Q: The target is CoA transferase subunit A from a Dehalococcoidia bacterium, or possibly one domain of it: MLAGLQAGAVGVPFMPVRGFLGTDYLKVRPEFRVIENPYNPGEPVVVVPAIRPDVALIHGFRADAGGNVLTDPTQDAGLMARASRLTIVTVEEFQEAPLGRGPGFIPALYVGAVAVARGGARPGACPGYYGRDEAEIKAYVGLARTEAGFREYLTRYVLNGVPAQRP

The starting design is an 82-residue minibinder: SQTVTVEDPKTGELVTYPAKLSPDKTYLVISAENEEEFKILLAAKVTFFNEDDGTDYTILKRLPIIDAEKGLYGQVVFLRRN

Where do they meet?

A: The binder's fourth strand pairs with a target strand, with binder Pro64 and Ile66 making backbone hydrogen bonds to target Val114 and Val116. Nearby lie the target's Gly66 loop, its loop from Ala108 to Gly112, and its Phe94 and Arg118. All structures and effects on binding here are a model's predictions, presumably reasonable but not measured.

Q: What does Leu42Tyr + Leu63Asn do to the binder?

A: Predicted affinity falls sharply, and no reliable pose remains. Helix residue Leu42 lies against target Arg151, while Leu63, on the pairing strand, nestles among target Gly67, Ala108 and Val111 to Ala113. Polar asparagine may suit that largely nonpolar patch poorly, though the tyrosine could also be responsible.

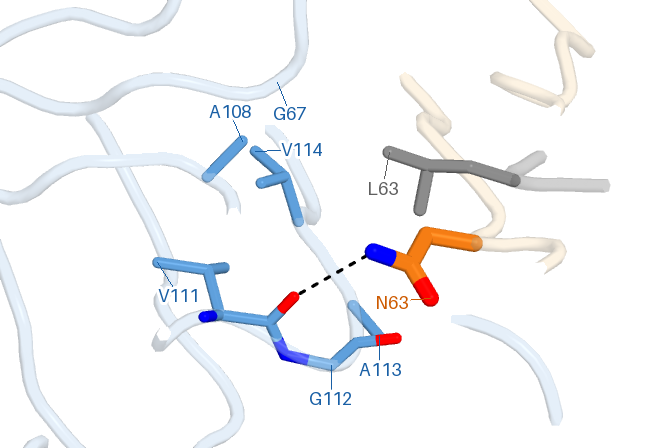
Leu63Asn near target Gly67, Ala108 and Val111 to Val114, with the old side chain gray, the new one orange and the target blue. Each close-up shows one of several predicted models, with close polar atoms joined by dashes; the text goes by what most predictions agree on, which may be fewer bonds.

Q: What about Glu35Gln + Asp67Tyr + Phe78Asn?

A: These are predicted to destabilize the complex severely, leaving its arrangement uncertain. In the starting design, Glu35 touches target Leu159, Asp67 forms a salt bridge with target Arg118, and Phe78 rests on target Ala108. Losing the charge pair is one plausible cause.

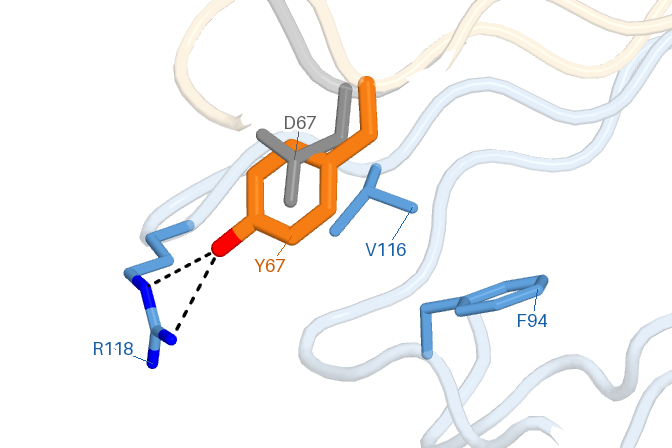
Asp67Tyr with target Phe94, Val116 and Arg118.

Q: And Leu42Lys + Asp67Asn?

A: Predicted affinity is far lower, with no dependable pose. Asparagine keeps roughly the shape of Asp67 but lacks its charge, and lysine puts a positive charge where Leu42 meets target Arg151. Both could be unwelcome beside the target's arginines.

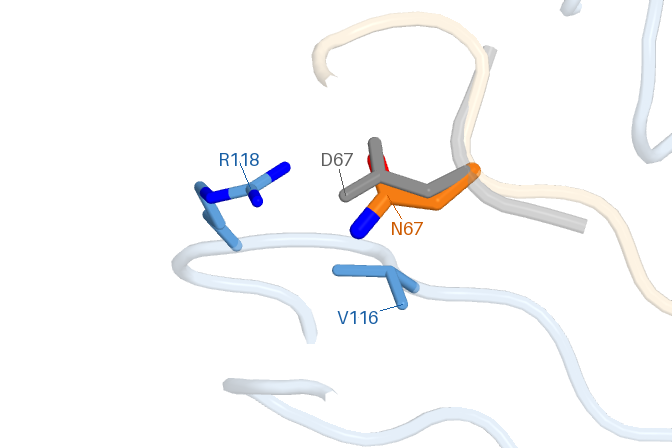
Asp67Asn, overlaid on the earlier pose, with target Val116 and Arg118.

Q: How does Lys20Arg + Leu63Tyr + Tyr73Phe fare?

A: The modelled interface deteriorates badly, and the binder has no clear placement. Lys20 only grazes target Glu96, and Tyr73 leans on target Leu159. Both of those replacements are conservative, so suspicion falls on Tyr63, whose ring may crowd the target's backbone.

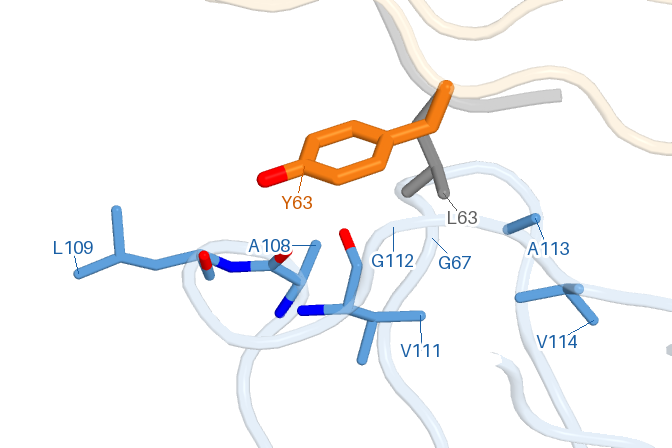
Leu63Tyr, overlaid on the earlier pose, with target Gly67, Ala108 and Val111 to Val114.

Q: What happens with Ala43Asn + Pro64Val?

A: Predicted affinity is about unchanged. Unlike proline, valine has a backbone NH, and Val64 adds a hydrogen bond to target Gly112. However, it loses proline's contact with target Leu154, and binder Leu42, Ile65 and Tyr73 also lose contacts, perhaps cancelling the gain. Helix residue Asn43 makes no lasting contact. The starting design stays.

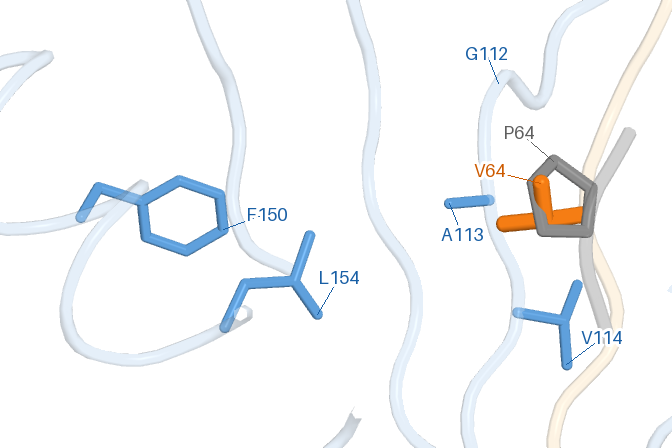
Pro64Val with target Gly112 to Val114, Phe150 and Leu154.

Q: What does Lys61Leu + Asp67Met do?

A: Predicted affinity drops steeply, and no pose is trustworthy. Lys61 donates hydrogen bonds to the backbone of target Ala108, Leu109 and Val111, which leucine's side chain cannot do. Methionine cannot form the salt bridge to target Arg118, so the pairing strand presumably loses a polar anchor at each end.

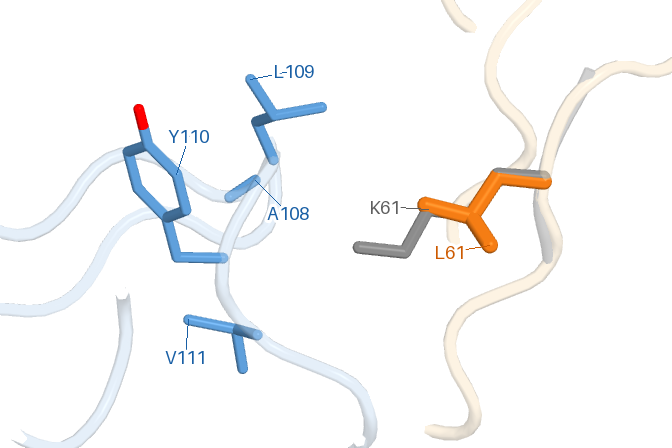
Lys61Leu, overlaid on the earlier pose, with target Ala108 to Val111.

Q: And Ser22Ala + Phe78His?

A: Predicted affinity rises, making this the best design so far. On the fifth strand, His78 trades phenylalanine's contact with target Ala108 for a hydrogen bond to the backbone of target Gly66, while binder Leu63 slips off target Gly67. Loop position 22 has no steady contact either way, so histidine is the likelier contributor, although it is not tested alone.

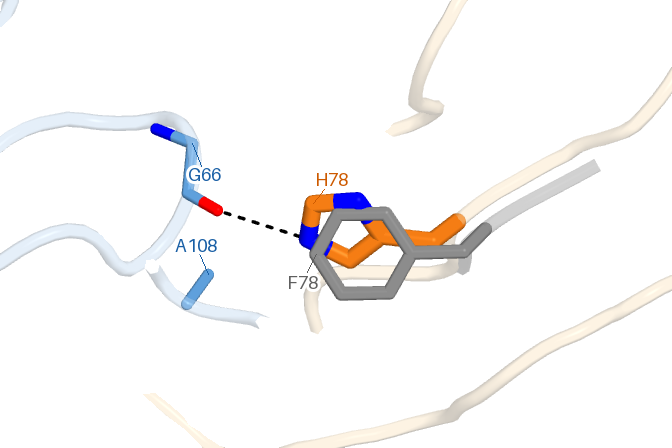
Phe78His with target Gly66 and Ala108.

Q: With those carried forward, what about Leu63His + Ile66Leu?

A: The pair is predicted to destabilize the complex greatly. Leu66 keeps the strand pairing and adds contact with target Ala115, while His63 loses target Val111. These modest shifts hardly explain so large a drop, though a polar ring may fit poorly at 63, and leucine favors strands less than isoleucine does.

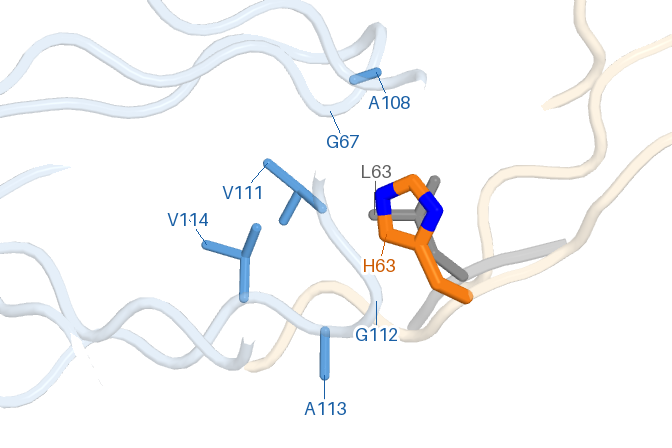
Leu63His with target Gly67, Ala108 and Val111 to Val114.

Q: How does Tyr27Glu + Ile65Phe + Ile66Leu turn out?

A: Predicted affinity is much lower, and the pose becomes unreliable. Tyr27, on the third strand, covers target Ala65 and Gly66, and Ile65 fits against target Phe94 and Val114. Glutamate removes an aromatic surface and phenylalanine adds bulk, but neither effect can be separated from that of Leu66.

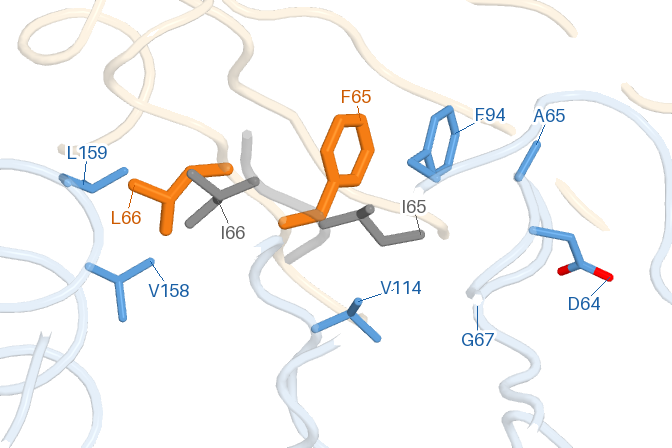
Ile65Phe + Ile66Leu, overlaid on the earlier pose, with target Phe94, Val114, Val158 and Leu159.

Q: What comes of Leu63Ala + Tyr73Phe?

A: The modelled interface improves, giving a new best design so far. The contacts do not show why: Ala63 retains only target Gly112, Phe73 touches target Leu159 as tyrosine did, and binder Lys61 loses its hydrogen bond to target Leu109. Position 63 apparently tolerates a small nonpolar residue.

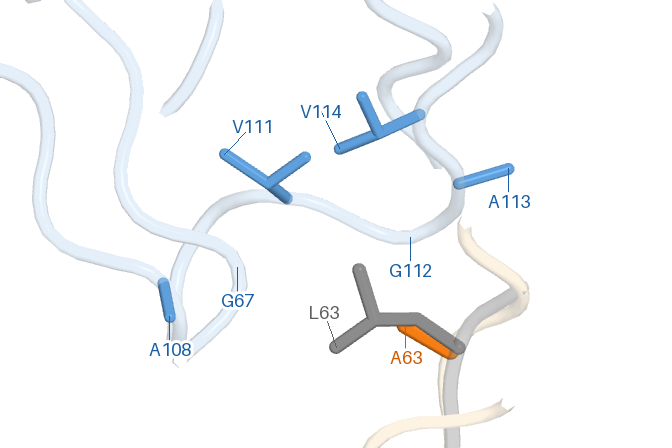
Leu63Ala with target Gly67, Ala108 and Val111 to Val114.

Q: Building on that, what does Arg62Glu + Lys70Arg do?

A: Predicted affinity falls. On the pairing strand, Glu62 turns a like-charge encounter with target Arg151 into a salt bridge, while loop residue Arg70 sits against target Arg118 as lysine did. The contacts leave the decline unexplained, and a new salt bridge is evidently no guarantee.

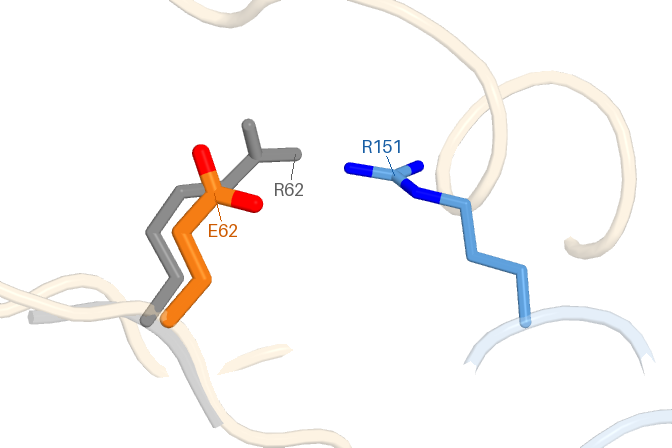
Arg62Glu with target Arg151.

Q: And Leu72Ile + Val76Arg, both on the fifth strand?

A: The modelled interface deteriorates markedly. Ile72 still touches target Phe94, Arg76 hydrogen-bonds to the backbone of target Gly66 and reaches target Ala108, and binder Lys61 regains its bond to target Leu109. Yet binder Tyr27, Lys61 and Ile65 all lose packing, suggesting that the long arginine may disturb its neighbors' fit.

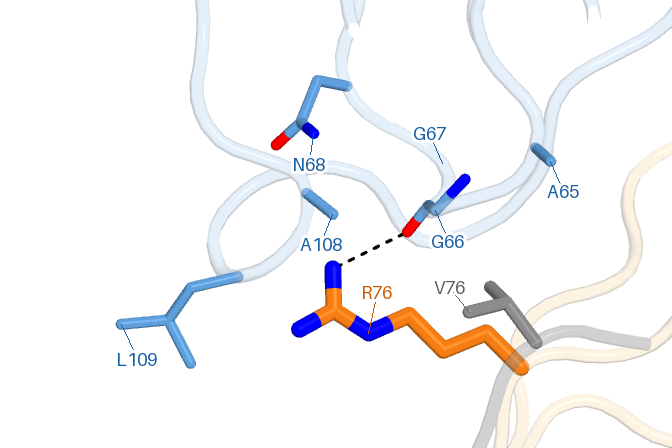
Val76Arg with target Ala65 to Asn68, Ala108 and Leu109.

Q: What about Ala63Thr + Pro64Val?

A: Predicted affinity is lower. Thr63 hydrogen-bonds to the backbone of target Val111, and Val64 to that of target Gly112. However, the binder shifts, and its helix loses contact with target Thr155 and Leu159, which may outweigh the added bonds.

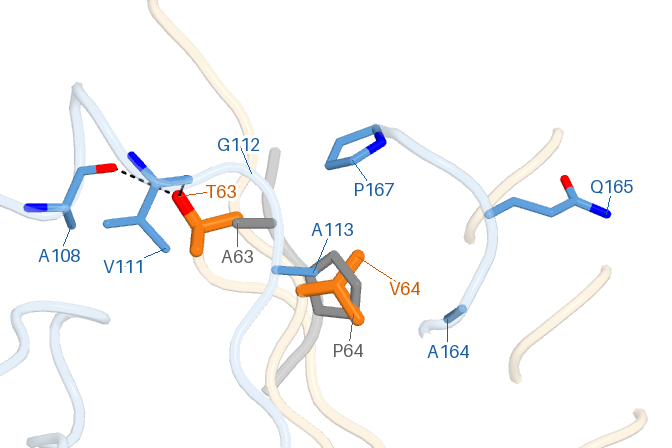
Ala63Thr + Pro64Val with target Ala108 and Val111 to Ala113.

Q: What happens with Ala22Ser + His78Phe?

A: This reversal is predicted to destabilize the complex strongly, and no convincing pose remains. Phenylalanine cannot make histidine's hydrogen bond to target Gly66, which supports a role for that bond. The starting design manages without it, so it may matter more alongside Ala63 and Phe73.

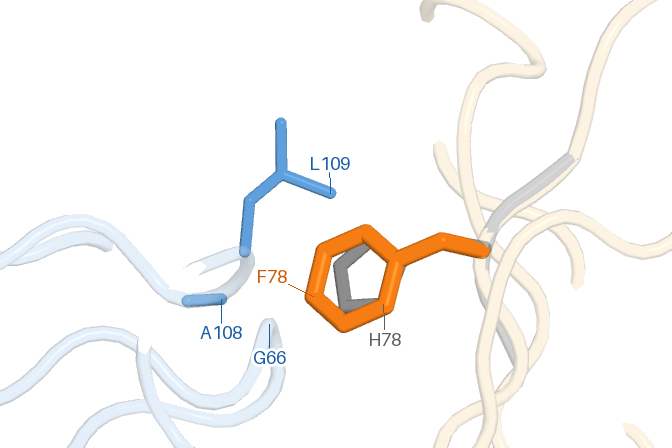
His78Phe, overlaid on the earlier pose, with target Gly66, Ala108 and Leu109.

Q: How does Tyr27Phe + Ile66Val fare?

A: Predicted affinity plunges, leaving the pose in doubt. Tyr27, over target Ala65 and Gly66, loses only a hydroxyl, and Ile66, against target Val158 and Leu159, loses only a methyl group. One or both positions seem sensitive to small changes.

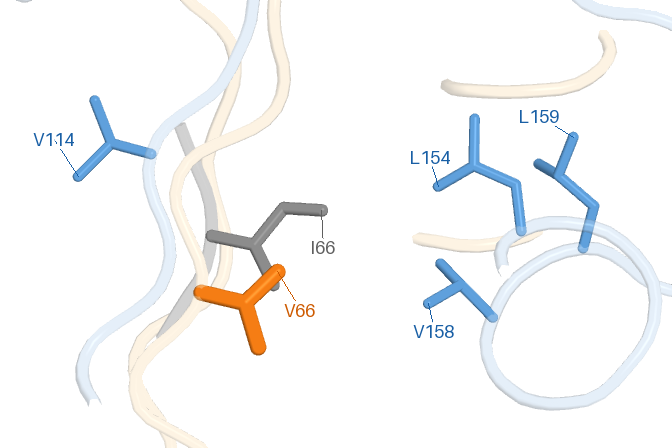
Ile66Val with target Val114, Leu154, Val158 and Leu159.

Q: And Ala63Leu + Lys70Arg + Gly74Asn?

A: Predicted affinity is higher, and this becomes the best design so far. Leu63 reaches target Gly67 as well as Gly112. Binder Lys61 trades packing on target Leu109 for a hydrogen bond, and binder Arg62 no longer sits near the like charge of target Arg151. Arg70 stays against target Arg118. Asn74 makes no steady contact, though replacing glycine might stiffen the fifth strand. No single replacement can take the credit.

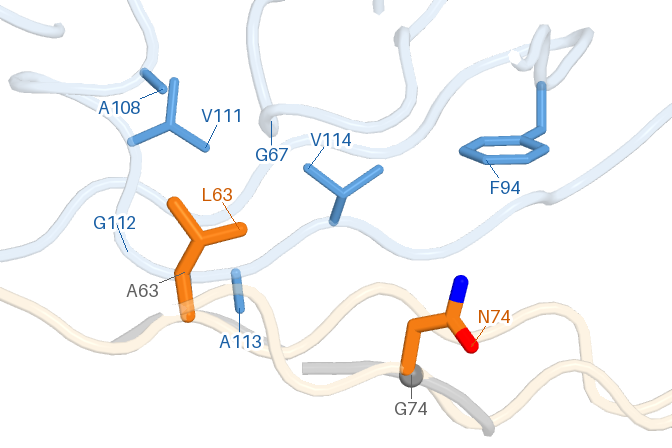
Ala63Leu + Gly74Asn with target Gly67, Phe94, Ala108 and Val111 to Val114.

Q: From there, what does Glu69Lys + Arg70Lys do?

A: Predicted affinity holds roughly steady, so neither is kept. Glu69 by now only brushes target Arg118, and Lys69 makes no lasting contact. Lys70 sits much as arginine did, while binder Leu63 loses target Gly67. This binder loop seems fairly tolerant.

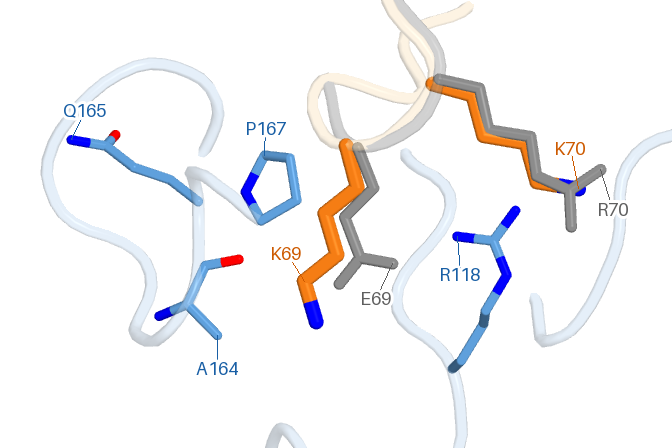
Glu69Lys + Arg70Lys, with the old binder overlaid on the new pose, near target Arg118.

Q: Which design is best overall?

A: The one carrying Ser22Ala + Lys70Arg + Tyr73Phe + Gly74Asn + Phe78His, with leucine restored at 63. Its predicted affinity is far higher than the starting design's, and its interface is modelled with confidence: SQTVTVEDPKTGELVTYPAKLAPDKTYLVISAENEEEFKILLAAKVTFFNEDDGTDYTILKRLPIIDAERGLFNQVVHLRRN

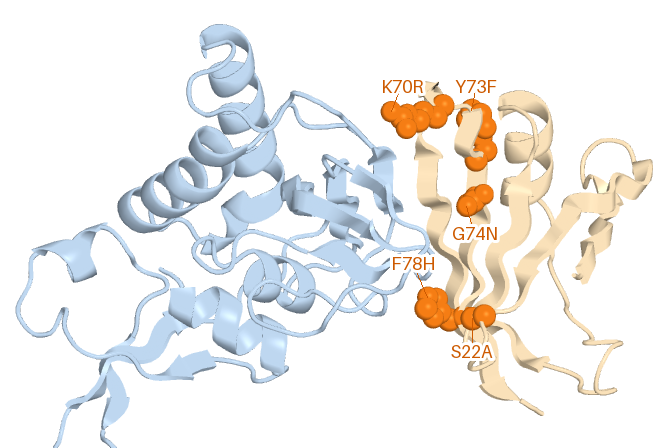
The final complex, with the target pale blue, the binder pale orange and side chains that differ from the start as orange spheres.

Q: What does this target want from a binder?

A: The predictions favor a strand that pairs through binder positions 64 and 66 with target Val114 and Val116, held by a polar anchor at each end. Lys61 donates hydrogen bonds to the backbone of the target's Ala108 loop, and negatively charged Asp67 meets target Arg118. Between them, the favored residues are leucine or alanine at 63, proline at 64, and isoleucine at 65 and 66. Binder Ile65 and Leu72 give target Phe94 nonpolar partners. Around target Gly66, the predictions favor Tyr27, compact Val76 and a hydrogen-bonding histidine at 78.

They argue against polar or aromatic residues at binder position 63, removing the charge at 61 or 67, arginine at 76, and even conservative replacements at 27 or 66. These lessons are inferences, since every variant combines replacements. An added hydrogen bond or salt bridge is not enough to raise predicted affinity, and the surrounding fit appears to matter just as much.